The target was bacterial 4,5-DOPA dioxygenase extradiol.

Target sequence: MPAIFFGHGNPMNALAQNSYTEAWRKIGETVPRPRAVLAVSAHWYIPATAVTAMAEPRTIHDFGGFPQALFEFEYPAPGSPELAARVQDLLKPMEVVGDLRWGLDHGTWSVLCHVFPGADVPVVQLSMDETQPAALHFDLAKRLTPLRDEGVSRAWTEGRSRCSRSKSADSLS

Starting minibinder sequence: QSPYSLSVMVFADSDELFAAMEEFAAEIARRRKERGDEDDPDANRGVLVILIGDEDVNVELLRAMFEGFEQ

Predicted starting complex, target first:
Amino acid sequence: MPAIFFGHGNPMNALAQNSYTEAWRKIGETVPRPRAVLAVSAHWYIPATAVTAMAEPRTIHDFGGFPQALFEFEYPAPGSPELAARVQDLLKPMEVVGDLRWGLDHGTWSVLCHVFPGADVPVVQLSMDETQPAALHFDLAKRLTPLRDEGVSRAWTEGRSRCSRSKSADSLS
Amino acid sequence: QSPYSLSVMVFADSDELFAAMEEFAAEIARRRKERGDEDDPDANRGVLVILIGDEDVNVELLRAMFEGFEQ
């Protein structure tokens, strides 16, 4: 599966039709349907490494000064307690909190509502740890790369194939 | 580095964004054809990793994680 870096811009993009929301919709139509999404949002920045572990994450309205329609916006994608547990396992012995209080923040749902408008792909959010350096975040993400294995039905396959090298025909950027 | 990575934030205008999306779409279609799974919605059961930025907020950490996912 691809890794994709989005700038979400304004949370009003959830209700908008523009060149960015059209591109996000096209990404969702082009990418093979994933088993789940792991989302890292700039808006979940806390003094711990945590994953959302609930089956039904709430739609978080973490902004002010916007129209009522945006505060009423819902993105009812399911969570994945299974993916949360898999993230915790892959990061052992690091302590990873199974969080039940967060949900889908506006950065996440304002993008995903265009990428997967059916809200039918499970979503887990992973925090950034405000007490840790960039080097730790790089290493943490590197340990999670097995989750991305294209054509693999299990992201927890033994480590023999998770270091498979890109072929020259696979370059996109 | 990783052929599977796309950064939407780095595009200066919409024409560059759409051109990159067309190239990305073509690469994904080519890989599915090489595997013989172009019409199977279940052929790719991996996790899609997304990173969501907000201007300069934590951009250094998000970039480090993006580079880590490319390994």
């Amino acid at each position: 599966m691809p890794a994709i870096f989005f700038g979400h811009g304004n949370p009003m993009n959830a209700l908008a039709q523009n060149s960015y929301t059209e591109a996000w919709r096209k990404i969702g139509e082009t990418v093979p349907r994933p088993r789940a999404v792991l989302a890292v949002s700039a808006h979940w920045y806390i003094p711990a490494t945590a994953v959302t572990a609930m089956a039904e994450p709430r739609t978080i309205h973490d902004f002010g000064g916007f129209p009522q329609a945006l505060f009423e916006f819902e993105y009812p994608a399911p969570g994945s307690p299974e993916l949360a547990a898999r993230v915790q396992d892959l990061l052992k012995p690091m302590e990873v909190v199974g969080d039940l209080r967060w949900g889908l923040d506006h950065g996440t749902w304002s993008v995903l509502c265009h990428v997967f408008p059916g809200a039918d792909v499970p979503v887990v959010q992973l925090s950034m740890d405000e007490t840790q350096p960039a080097a730790l975040h790089f290493d943490l993400a590197k340990r999670l790369t097995p989750l991305r294995d294209e054509g693999v039905s299990r992201a927890w396959t033994e480590g023999r194939s998770r270091c498979s090298r890109s072929k020259s025909a696979d370059s996109l950027s | 580095q990783s052929p599977y990575s796309l950064s939407v934030m780095v595009f200066a205008d919409s024409d560059e964004l759409f051109a990159a999306m067309e190239e990305f779409a073509a690469e994904i279609a080519r890989r599915r054809k090489e595997r013989g799974d172009e019409d199977d919605p279940d052929a790719n059961r991996g996790v899609l990793v997304i990173l969501i930025g907000d201007e300069d907020v934590n951009v250094e950490l998000l970039r480090a994680m993006f580079e880590g996912f490319e390994q």

All structures and binding effects here are model predictions, and experiments might show otherwise.

## Round 1

The starting binder, the first template, received E27->W/F66->N/G68->I. E27 had no lasting contact, F66 lay against target A3, I4 and F5, and G68 shared a backbone hydrogen bond with target K142.

Predicted binding was greatly reduced. The variant could not be placed reliably, perhaps partly because polar asparagine suited the hydrophobic patch poorly.

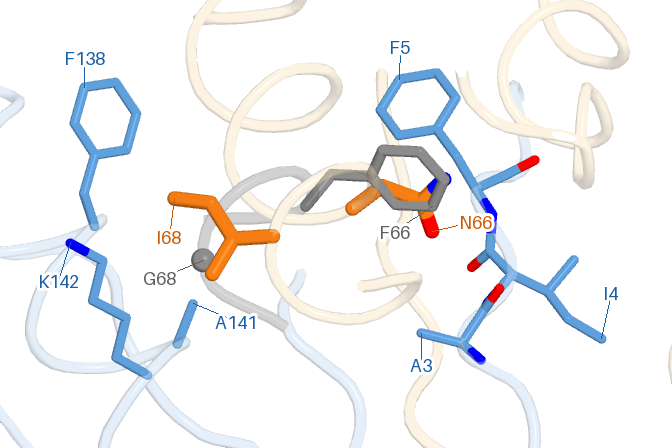
F66->N/G68->I near target F5 and K142, with old side chains gray, new ones orange and target residues blue. Throughout, dashed lines are the polar contacts of just the one model drawn; the text counts only contacts that most of the models share.

## Round 2

In N44->A/N58->D/G68->R, binder N44 had touched target M1, P32 and E150, N58 had met target Y45 and M128, and G68 had bonded to target K142.

The modelled interface deteriorated sharply. A44 and D58 lost those contacts, while R68 pressed against target A141 and K142. Lost packing and repulsion from the lysine probably both contributed.

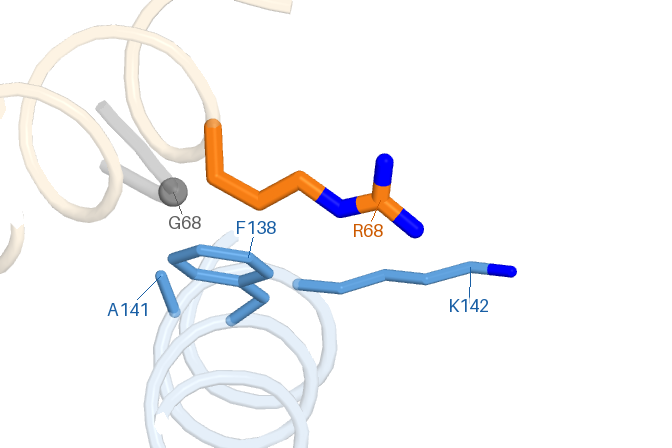
G68->R beside target F138, A141 and K142.

## Round 3

Next came V8->L/F18->V. Binder strand residue V8 had paired its backbone with target F5, and helical F18 had rested on target S19 and A23.

Predicted affinity increased, and this variant became the template. In a shifted pose, L8 kept the pairing and reached target F6, while V18 lost contact. The longer leucine may have filled hydrophobic space, although neither substitution was tested alone.

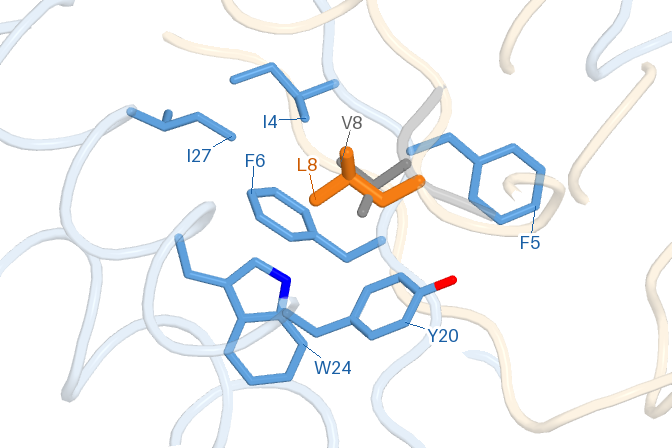
V8->L with target I4, F5, F6 and W24.

## Round 4

Before A25->R/G68->P/Q71->A, binder A25 had grazed target T30, G68 had skimmed the target helix around A141, and Q71 had leaned on target F138 and K142.

The variant was predicted to bind worse. R25 and P68 made firmer contact, but A71 disengaged. Proline, lacking a backbone NH, may also have strained the binder's second helix.

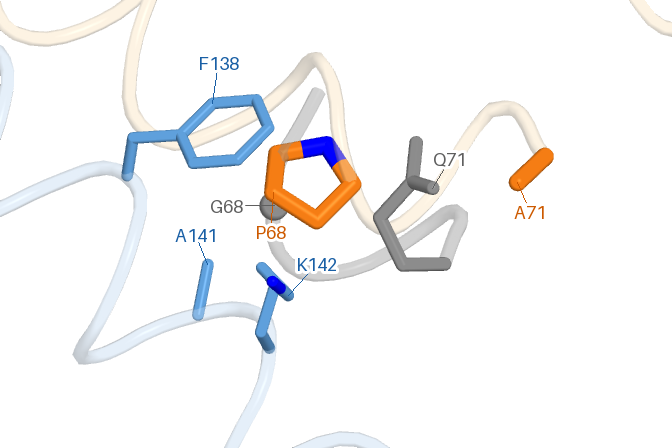
G68->P/Q71->A near target F138, A141 and K142.

## Round 5

G46->Y/D54->A altered the loops flanking the binder's second strand. G46 had formed backbone hydrogen bonds with target R35 and E150, and D54 had touched target H43.

Predicted binding was reduced. Y46 engaged target P32 and P34, but A54 only brushed its neighbours, and binder L6 and L8 lost backbone bonds to the target. Accommodating tyrosine may have pulled that segment away.

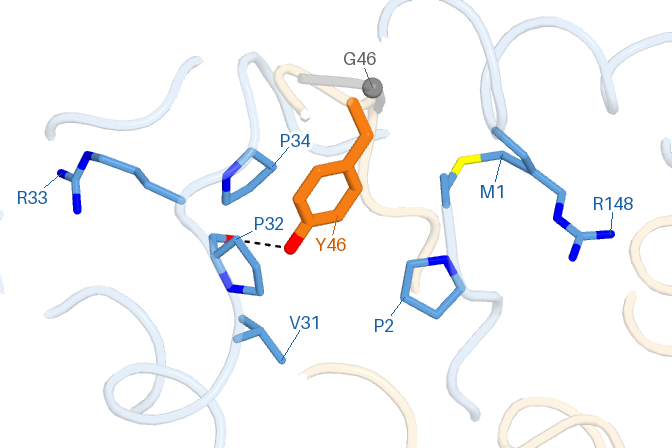
G46->Y with target P32, R33 and P34.

## Round 6

L6->Q/R35->G replaced a binder leucine that touched target I27 and paired with target A3 and F5, and an arginine lying against target R160.

A weaker binder was expected. Neither new residue held a contact. Glutamine probably matched the nonpolar isoleucine poorly, and glycine may have loosened the binder's first helix.

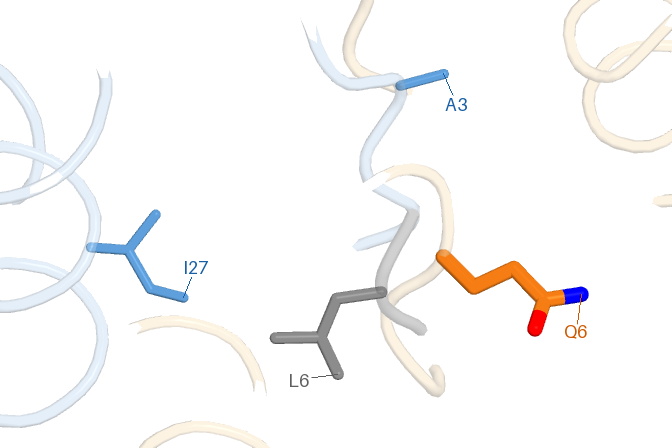
L6->Q near target A3 and I27.

## Round 7

I28->F/L62->Y put an aromatic ring in each binder helix. I28 had contacted target T30, V31 and P32, while L62 had nestled among target F5, V40, A42 and M128.

Predicted affinity decreased. F28 added target P2, and Y62 hydrogen-bonded to the backbone of target A42 but left V40. That hydrophobic site may have fitted leucine better than the bulkier, more polar tyrosine.

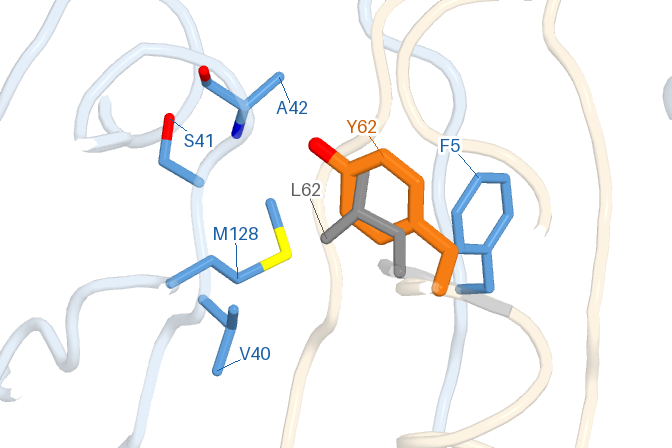
L62->Y among target F5, V40, A42 and M128.

## Round 8

The substitutions were S2->Y/I50->M/F69->W. Binder S2 had been free, strand residue I50 had touched target F6, V37, A39 and L112, and F69 had met target A141, L144 and R148.

The modelled interface deteriorated. Y2 made only glancing contact, W69 added packing against target T145 and R148, and M50 traded target F6 for V111. Beta-branched isoleucine possibly supported the strand better than flexible methionine.

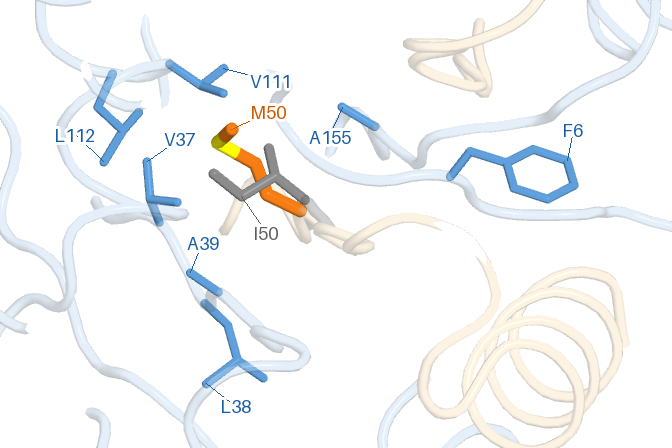
I50->M with target F6, V37, V111 and L112.

## Round 9

In M9->H/R31->W/F66->I, binder M9 had covered target F5 to G7, R31 had touched target R162, and F66 had spanned target A3 to F5.

This design was predicted to bind worse. H9 and W31 scarcely reached the target, and I66 retained only target F5, suggesting that this strand needed fuller hydrophobic cover.

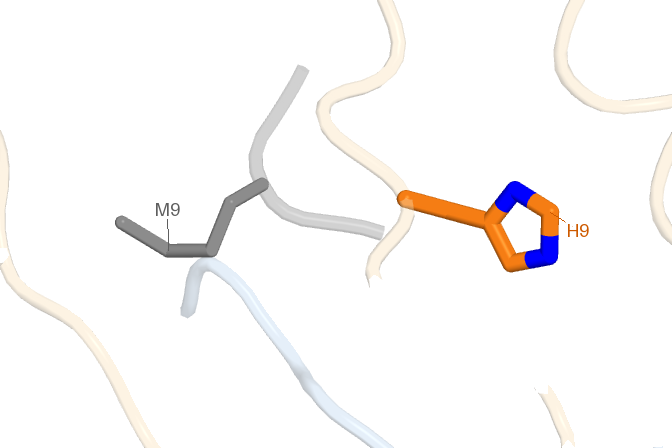
M9->H, with the old binder laid onto the new pose.

## Round 10

R31->M/V49->K changed the binder arginine beside target R162 and a strand valine that paired with target I4 and touched R148.

Predicted affinity fell steeply. No dependable complex emerged, but lysine plausibly brought positive charge into a largely nonpolar site next to target R148.

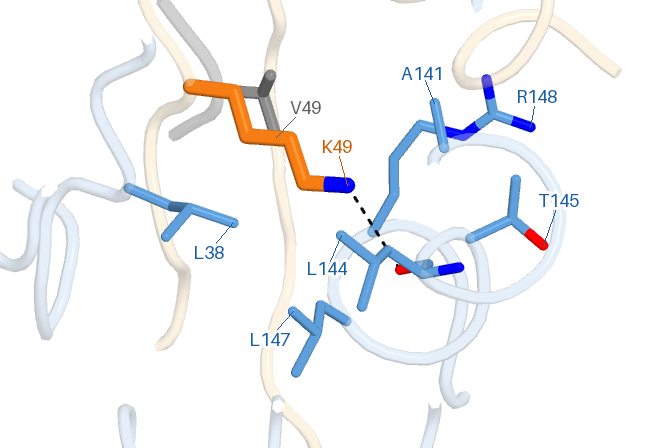
V49->K near target L38, L144 and R148.

## Round 11

With R31->S/G68->V/E70->H, the binder arginine touching target R162 changed again. G68 had lightly met the target helix around A141, and E70 had brushed target R148 and S164.

The result was expected to be a much weaker binder. S31 and H70 held no contacts, while V68 settled against target F138, A141 and K142. Its bulk may have displaced binder F69, which lost target L144.

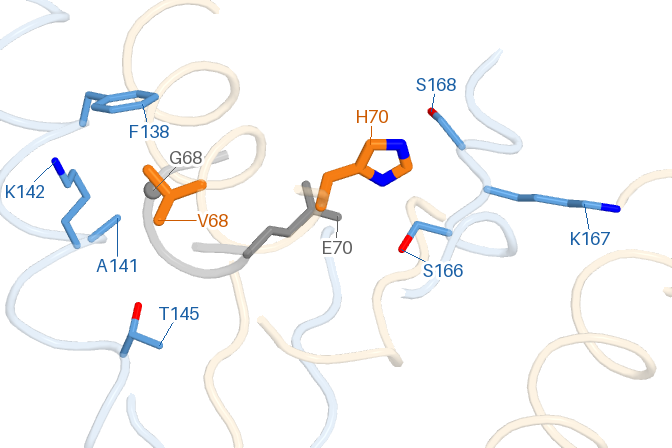
G68->V/E70->H with target F138, A141, K142 and T145.

## Round 12

Y4->W/V57->Y enlarged two binder loop residues. Y4 had lain on target M1 and P2 and paired with A3, while V57 had grazed target A42.

Predicted binding was reduced. W4 kept its contacts and added target R148 and A169, and Y57 met target A42 more firmly. These gains did not explain the result, though the pose shifted and binder L17 lost target S19 and A23.

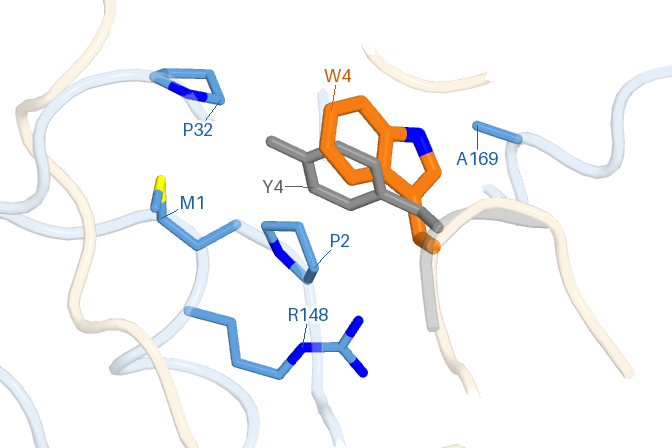
Y4->W near target M1, P2, R148 and A169.

## Round 13

Before S5->G/L17->D/F69->I, binder S5 had touched target A3, L17 had rested on target S19 and A23, and F69 had contacted target A141 and L144, its backbone bonding to R148.

The modelled interface improved, making this variant the template. The G5 backbone bonded to target R148, D17 disengaged, and I69 added packing against target T145 and R148. Tryptophan had added the same contacts in round 8, so these alone seemed insufficient. Glycine's flexibility or isoleucine's smaller size may have allowed the shifted pose, where binder S2 hydrogen-bonded to target D149.

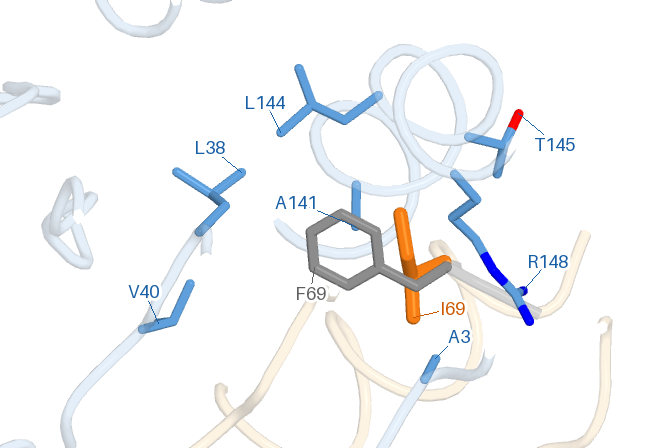
F69->I among target A141, L144, T145 and R148.

## Round 14

L8->F/Q71->L followed. Binder L8 had paired with target A3 and F5 and touched I4, while Q71 had leaned on target F138 and K142.

Predicted affinity decreased sharply. L71 kept the same partners, and F8 retained its backbone bonds but lost target I4. The ring may have fitted poorly, though such small contact changes hardly explained so large a drop.

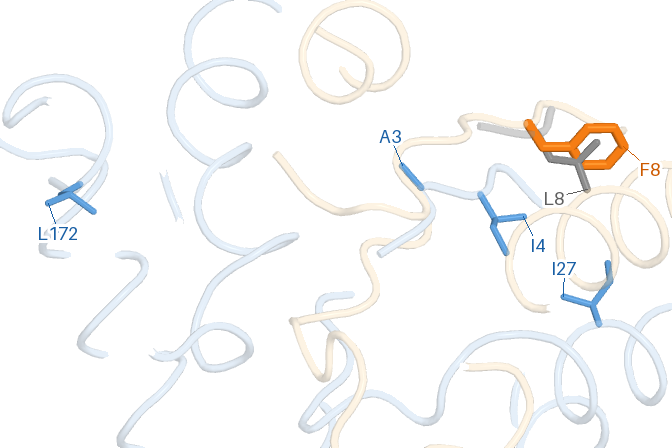
L8->F with target A3, I4 and I27.

## Round 15

G68->E/E70->I altered the binder's second helix, where G68 had skimmed target F138, A141, K142 and T145, and E70 had just reached target R148.

The variant was predicted to bind worse. E68 formed a salt bridge with target K142, and I70 remained peripheral. Binder M65 lost target V40, suggesting that a side chain at position 68 nudged the helix aside.

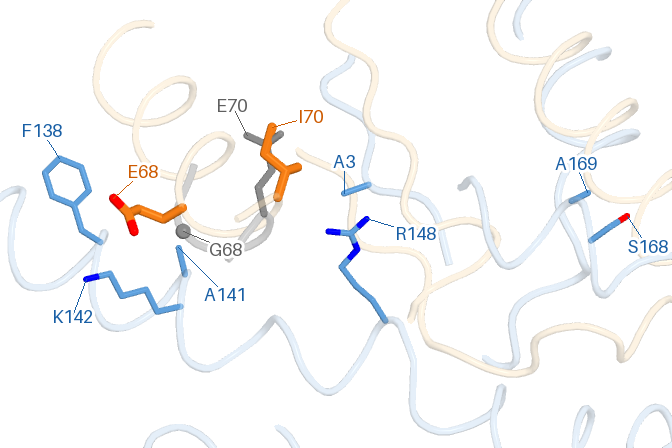
G68->E/E70->I near target F138, K142 and R148.

## The best design and its lessons

The round 13 template, carrying S5->G/V8->L/L17->D/F18->V/F69->I, was best overall. Its interface was modelled confidently, and it was predicted to bind far better than the start.

Final sequence: QSPYGLSLMVFADSDEDVAAMEEFAAEIARRRKERGDEDDPDANRGVLVILIGDEDVNVELLRAMFEGIEQ

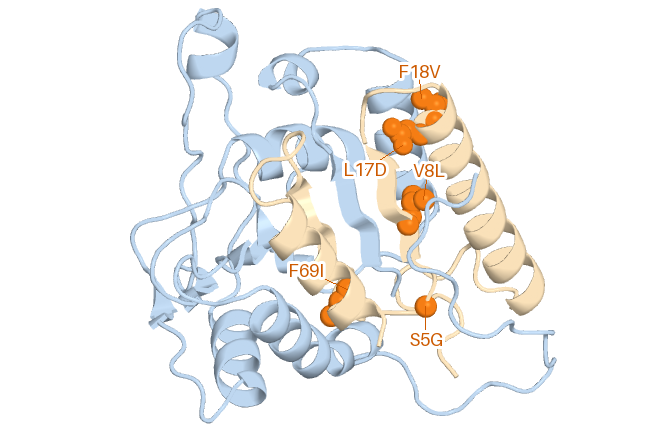
The final complex, with the target pale blue, the binder pale orange and side chains differing from the start as orange spheres.

The predictions favored a binder whose strands paired with the target's: binder residues 6 to 12 followed target A3 to G7, and binder residues 48 to 53 ran between target I4 to H8 and A36 to A42. Aliphatic side chains suited binder positions 6, 8 and 48 to 52, with methionine at 9. In the binder's second helix, the favored set was leucine at 62, phenylalanine at 66, glycine at 68 and isoleucine at 69.

Because substitutions always came in groups, each preference remained an inference. On that basis, the predictions favored avoiding polar replacements at binder positions 6, 9 and 66, positive charge at 49, aromatic rings at 8, 46 and 62, and any side chain at 68, even one offering a salt bridge.